The target is a sulfotransferase family protein from the Rhizobium/Agrobacterium group.

Target sequence: MLRRWDSAITSKGGTMTVVAPNFVFVHVPKSAGRSITRVLGGETQGVPTHTPYTKLANFGIDKRFSFGFVRNPWDRMVSLYSFLCQKRLQAYECPDYQQYIRDIGFKAWLLEDEYYSRHDEHWPDEALPPLQRRSQLFWLSGCDFIGKIENINSDFRHIRKRIGLKPTLMERLRLTSPVPKKNSSKRGNYTRYFDEETRAFVEAHFQEEIRVFNYTFGS

Starting binder sequence: MRYRVFDLGDGEAVIVPADTPYDGEAVRDAFGDIVPVRSFVKELDLSDEQYEEYKRDRREYLERLRRR

A model of the two together, with the target as the first chain:
């Protein structure tokens, strides 16, 4: 049985997929997408937010340089939990779910055995796991380049050269970062949220991306 | 001409004319808005063309910040 909770995460509009004649940015939820979109040119119209690489052909944009960013999966789970607990979502989507996950806390939320996946309305024929179980490789597999949020400035410089995007004057003068971290959360180091059981749980459920991108707990 | 750079935090900064009033907490930016600043960084000379390039870059960034 599908639980109603999952729709609150994916139904709210936000940053759309950024598209240009020579590139497309694949935006994984909770992997610093807004910071990246703010320093890219291109358009954000006509392509649903969080469109995975495998669906780019549906929009005629699969024949260009594709890139996205991956995030430490332990860190990403904390970011997702914190986002779902935000009061502004209470007014829009699922206030009962928000109260529920606040009441049970991060560990119980992460370990909860049964979550439903909402049918993504853009991909109704796919049985997708909920976001706390969905690998970032669902979005990113097949991209020409996958950067790591933990190396965001150096990886973005590489992307910028690949797509011909020139640095701004401020960046050339070394007065700003290539990707400013505007409005980033200040909740401290994510490792504080974990014990051995939750650490191992994330390791087991996201083992492919951990292996592929050489993540370790605490990195 | 001489300009001052102020750090806003989180990898972001602004450039204003060196004679811009600064009360230790905020400055009026190139577009007339009062922005809080974290610290003064430095003074530097920019040509008119460089300052216009900065203003154009900043305006585009702020527009994307509102929309994305």
């Amino acid at each position: 049985m599908l639980r109603r909770w999952d729709s609150a995460i994916t139904s709210k509009g936000g940053t759309m997929t950024v598209v240009a004649p020579n590139f497309v940015f694949v935006h994984v939820p909770k992997s610093a997408g807004r910071s990246i979109t703010r320093v890219l040119g291109g358009e954000t119209q006509g392509v649903p937010t969080h469109t995975p690489y495998t669906k780019l052909a549906n929009f005629g944009i699969d024949k260009r340089f594709s890139f996205g960013f991956v995030r430490n999966p332990w860190d990403r789970m904390v970011s997702l939990y914190s986002f779902l607990c935000q009061k502004r979502l209470q007014a829009y989507e699922c206030p009962d779910y928000q109260q529920y996950i606040r009441d049970i806390g991060f560990k119980a939320w992460l370990l909860e055995d049964e979550y439903y996946s909402r049918h993504d309305e853009h991909w109704p024929d796919e049985a997708l796991p909920p976001l706390q179980r969905r690998s970032q490789l669902f979005w990113l597999s097949g991209c020409d380049f996958i950067g790591k949020i933990e190396n965001i400035n150096s990886d973005f410089r590489h992307i910028r050269k690949r797509i011909g995007l020139k640095p701004t004057l401020m960046e050339r003068l070394r007065l700003t970062s290539p990707v400013p971290k505007k409005n980033s959360s200040k909740r401290g180091n994510y490792t504080r949220y974990f014990d051995e059981e939750t650490r191992a749980f994330v390791e087991a459920h996201f083992q492919e991306e951990i292996r592929v991108f050489n993540y370790t707990f605490g990195s | 001409m001489r300009y001052r750079v102020f750090d806003l935090g989180d990898g972001e900064a602004v450039i204003v004319p060196a004679d811009t009033p600064y009360d230790g907490e905020a400055v009026r930016d190139a577009f007339g808005d009062i922005v809080p600043v974290r610290s003064f960084v430095k003074e530097l000379d920019l040509s008119d063309e460089q300052y216009e390039e900065y203003k154009r870059d900043r305006r585009e960034y702020l527009e994307r910040l509102r929309r994305r």

All structures and binding outcomes described here come from computation, not from experiment.

## Design 1

With L46Y/R68Y, predicted affinity is much lower than for the starting design. Binder L46 originally only grazes target L173, while binder R68 hydrogen-bonds to the target backbone at T37, L40 and G42. The variant has no reliably modelled complex, so losing those bonds is only a possible cause.

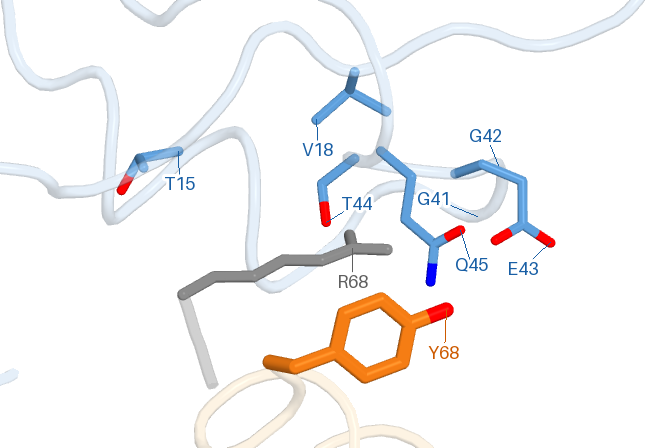
R68Y overlaid on the earlier pose near target G41, G42 and E43, with the old side chain gray, the new one orange and target residues blue. These views use one predicted model apiece and draw its polar contacts as dashes; the discussion ignores those that don't recur across predictions.

## Design 2

Q50I/R64E has a large negative predicted effect. Binder Q50 hardly meets the target, but R64 hydrogen-bonds to the backbone of target R38 and L40. Glutamate cannot donate such bonds, which may be why this binder cannot be placed with confidence.

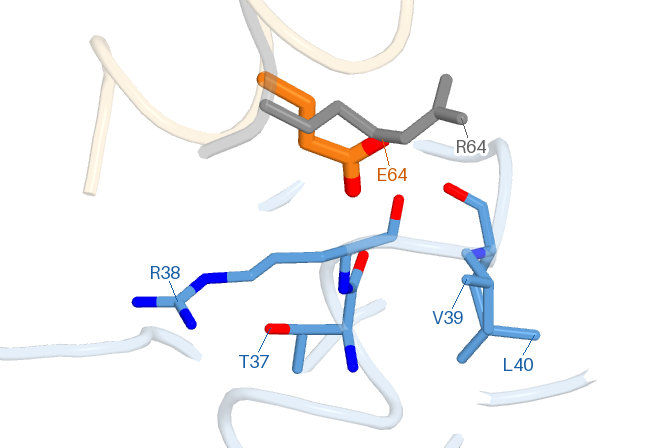
R64E overlaid on the earlier pose, beside target T37, R38, V39 and L40.

## Design 3

After D10Q/I15W, predicted affinity is far lower, and the binding mode is uncertain. Glutamine removes the charge that pairs binder D10 with target K186, and tryptophan adds bulk where binder I15 rests on target M170. Either swap could be responsible.

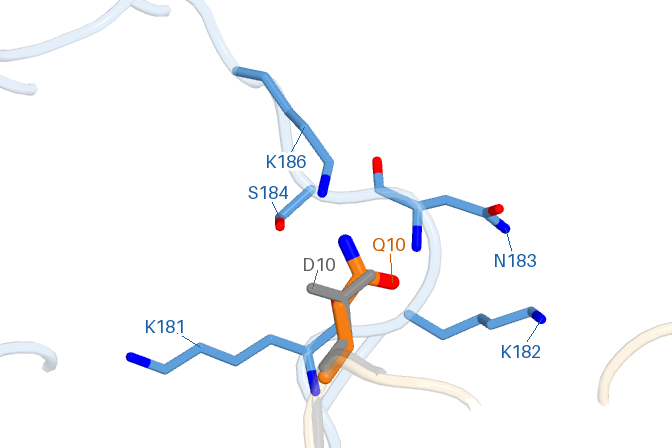
D10Q superimposed on the earlier pose, with target K181, K182 and K186.

## Design 4

A13K/Q50L lowers predicted affinity. Both positions gain contact: binder K13 lies against target M170 and L175 and hydrogen-bonds to the L175 backbone, while binder L50 meets target L169. However, the binder loop at positions 10 to 12 loses its backbone hydrogen bonds to target K181 and S177 and its salt bridge to K182. These losses seem to outweigh the added packing.

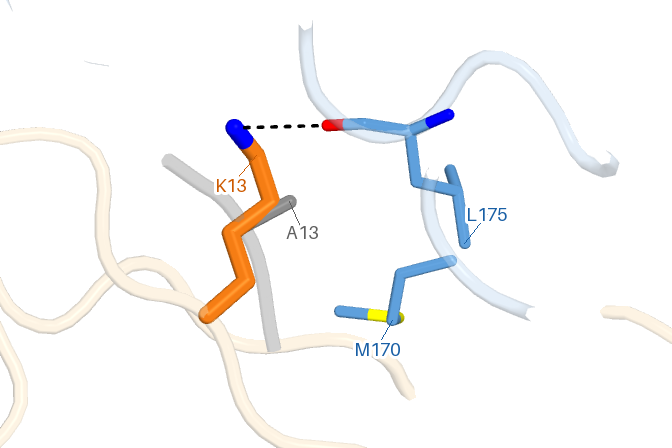
A13K beside target M170 and L175.

## Design 5

R64M/R68F leaves predicted affinity about the same, and the swaps are not kept. The arginines' hydrogen bonds to the target backbone disappear, but binder M64 still contacts target R38. Binder F68 rests on target T37 and uses its own backbone to hydrogen-bond to target R34 and R38. The arginines thus appear replaceable when other contacts compensate.

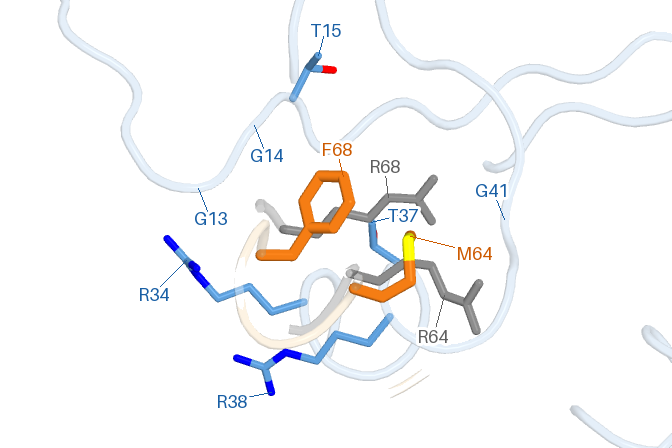
R64M and R68F with target R34, T37 and R38.

## Design 6

The predicted effect of G11M/E53M is strongly negative, with no dependable bound structure. In the starting design, the backbone of binder G11 hydrogen-bonds to target T176 and S177, and binder E53 forms a salt bridge with target R172. Methionine may disfavor a loop shape that glycine allows, and at position 53 it removes the charge.

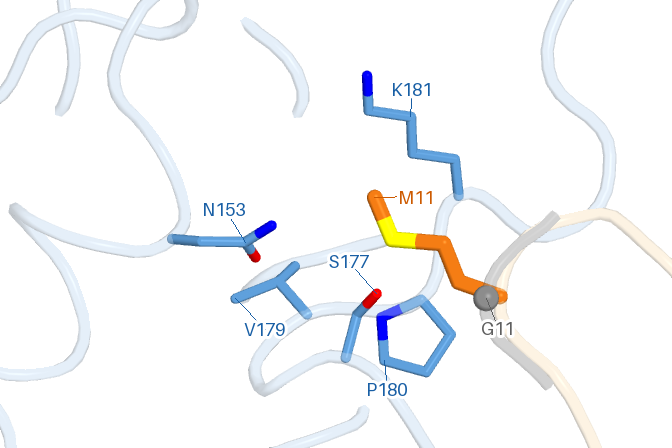
G11M overlaid on the earlier pose, near target S177, V179 and P180.

## Design 7

Q50L/E53A gives much lower predicted affinity and no trustworthy placement. Alanine cannot pair with target R172 and offers target L169 less surface than binder E53 does. Q50L is compatible with a modelled complex in design 4, which points toward E53A, although neither swap is tested alone.

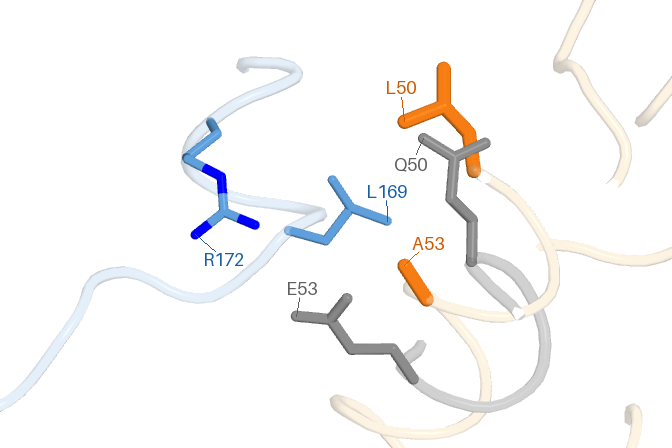
Q50L and E53A next to target L169 and R172.

## Design 8

For E12S/D57N, the predicted effect is large and negative. Binder E12 originally pairs with target K182, while binder D57 touches target T168 and hydrogen-bonds to the L169 backbone. Both swaps remove a negative charge that may suit these sites, but the new contacts cannot be established.

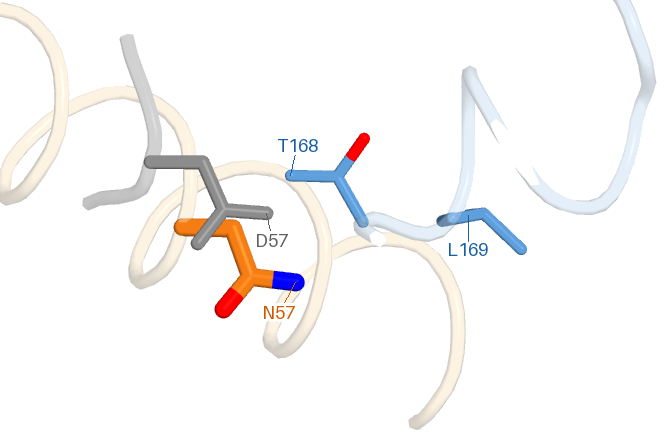
D57N beside target T168 and L169.

## Design 9

With E12D/R68D, predicted affinity is higher. The shorter binder D12 keeps the salt bridge to target K182 and adds packing against P180 and K182. Binder D68 trades the arginine's bonds to the target backbone for contact with target R34 and a salt bridge to R38, so an acid plausibly suits this basic patch. Binder R64 loses its bond to target L40. Both swaps carry forward in the best design so far.

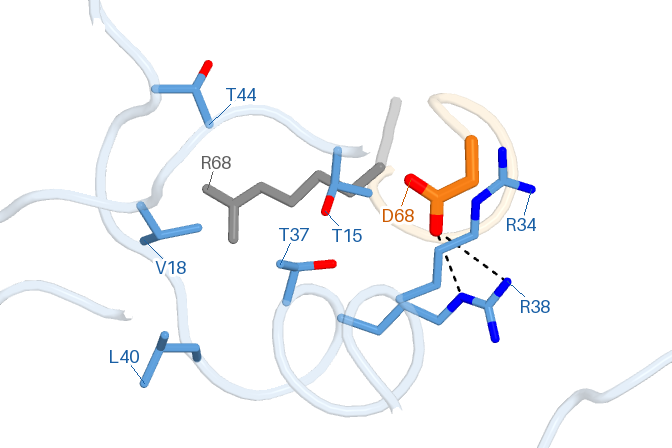
R68D among target R34, T37, R38 and L40.

## Design 10

Y54W/D57N makes predicted affinity far lower than that of design 9, and no reliable complex emerges. Tryptophan may crowd target M170, where binder Y54 sits. D57N also appears in design 8, suggesting that aspartate better suits the backbone of target L169, near the start of a helix.

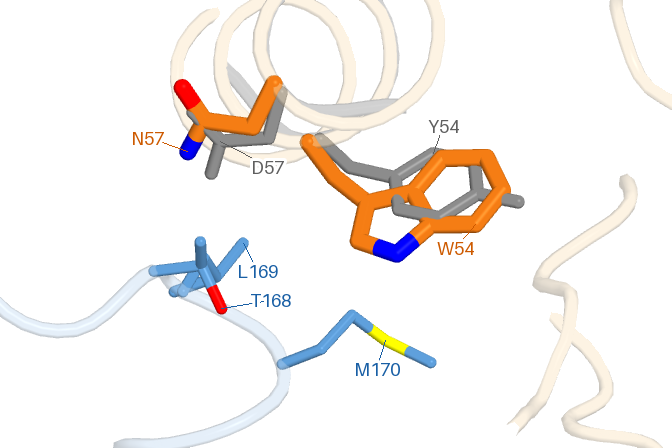
Y54W and D57N superimposed on the earlier pose, with target T168, L169 and M170.

## Design 11

E53L/D68E has a strongly negative predicted effect and leaves the binder's position unresolved. Leucine cannot maintain the salt bridge from binder E53 to target R172. D68E preserves the charge facing target R38, but its extra length may fit poorly.

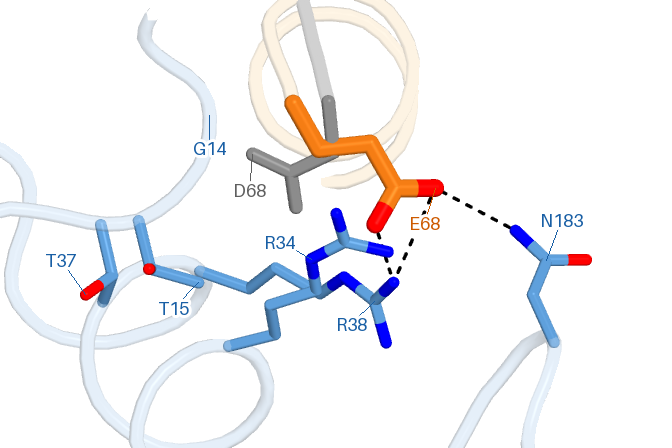
D68E near target R34, T37 and R38.

## Design 12

Predicted affinity for Q50V/D68Q is much lower. Binder Q68 replaces the salt bridge to target R38 with hydrogen bonds to R38 and the R34 backbone. Binder V50 now presses against target L169, while binder E53 loses that contact. These exchanges may be costly, despite a new salt bridge between binder D10 and target K182.

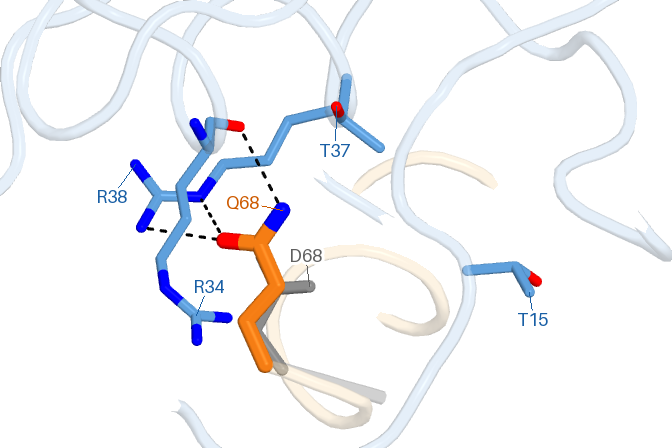
D68Q with target T15, R34, T37 and R38.

## Design 13

The swaps D57W/Y61E produce a large negative predicted effect, without a credible bound arrangement. Tryptophan cannot accept the hydrogen bond that binder D57 takes from the target L169 backbone. Glutamate removes the ring of binder Y61 from target R38 and V39, and both losses could contribute.

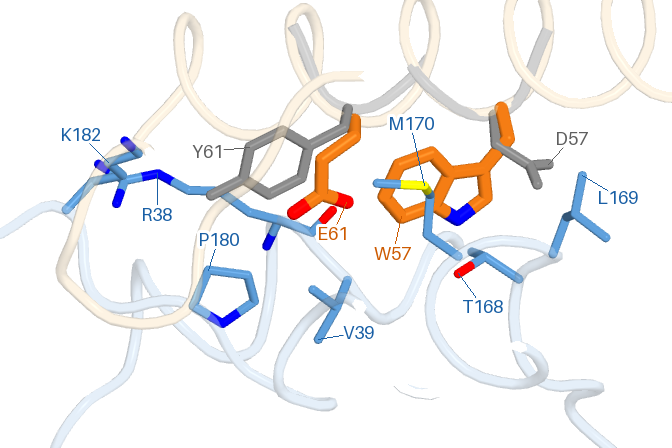
D57W and Y61E overlaid on the earlier pose, near target R38, V39, T168 and L169.

## Design 14

D10E/Q50R sharply lowers predicted affinity. Binder E10 retains the backbone hydrogen bond and packing with target K181. Binder R50 gains contact with target L169 but brings a positive charge close to target R172, making repulsion a plausible explanation.

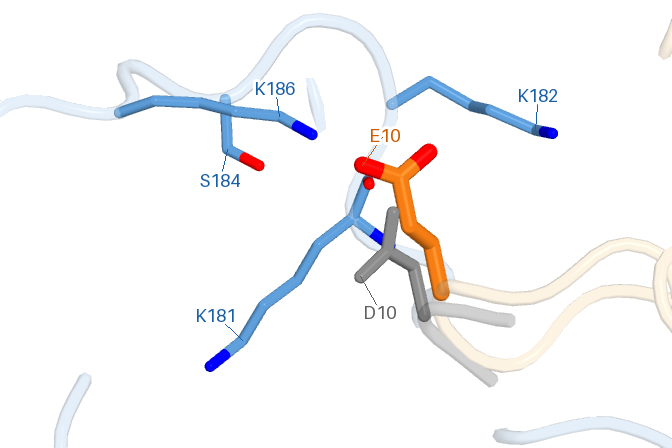
D10E beside target K181, K182 and K186.

## Design 15

The predicted effect of I15M/D68S is positive, and this becomes the best design so far. Binder M15 contacts target M170, as isoleucine did. Binder S68 lies against target R38 and hydrogen-bonds to it in place of the salt bridge, while binder D10 loses its packing against target K181. These contacts do not clearly explain the gain, and neither swap can be credited alone.

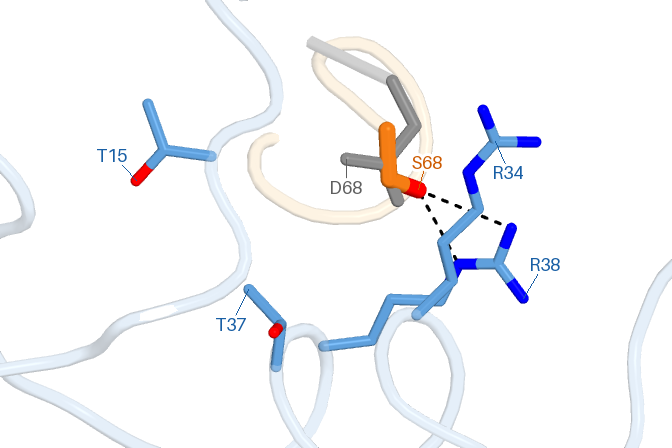
D68S near target R34, T37 and R38.

## Design 16

With A13L/R64L, predicted affinity is much lower than for design 15. Binder L13 makes fuller contact with target M170 and L175 than alanine does, but binder L64 loses the hydrogen bond to target R38 and scarcely reaches it. Binder V5 loses contact with target L175, and the loop's backbone bonds to target K181 and S177 disappear. As in design 4, a larger residue at position 13 may displace the loop.

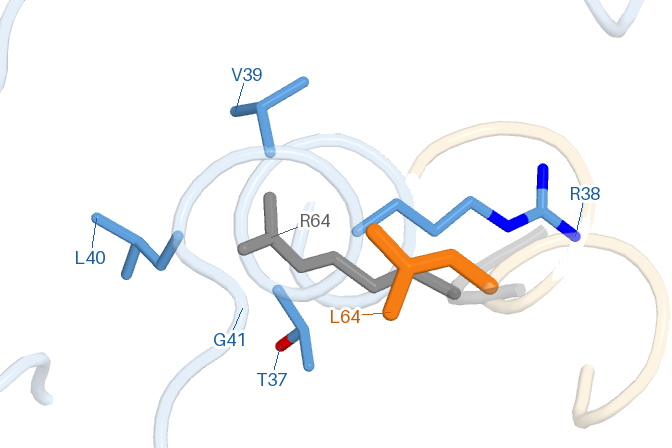
R64L beside target T37, R38, V39 and L40.

## What the predictions favor

The best design overall is design 15, which differs from the start by E12D/I15M/R68S and has a confidently modelled interface.

Final binder sequence: MRYRVFDLGDGDAVMVPADTPYDGEAVRDAFGDIVPVRSFVKELDLSDEQYEEYKRDRREYLERLRRS

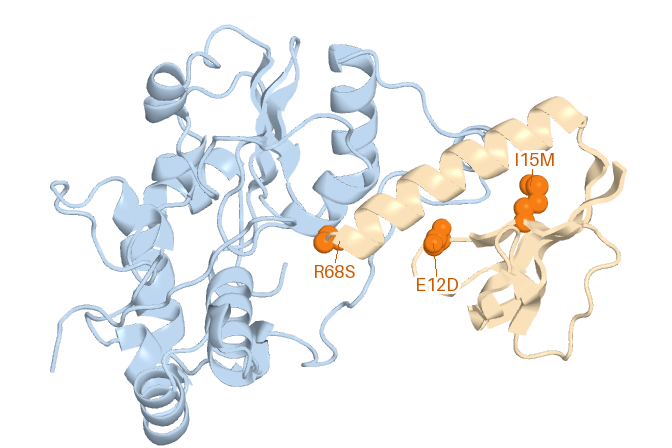
The whole final complex, with the target pale blue, the binder pale orange and the side chains changed by E12D/I15M/R68S as orange spheres.

Because every design pairs two swaps, preferences at single positions are inferences. The predictions favor a binder loop of D10, G11 and D12, with backbone bonds to target K181 and S177 and short acids facing K182. They also favor nonpolar contact from binder M15 and Y54 to target M170, and from binder V5 and the aliphatic part of K42 to target L175. Nearby, acids are preferred at binder E53, facing target R172, and at binder D57, facing the backbone of target L169. Around target R38, binder Y61, R64 and L65 supply packing, and position 68 does best with a short polar side chain, serine or aspartate.

The predictions argue against enlarging binder A13, removing the acids at 53 or 57, and replacing Q50 with a hydrophobic or positive residue. Extra packing is disfavored when it comes at the expense of the loop's backbone hydrogen bonds.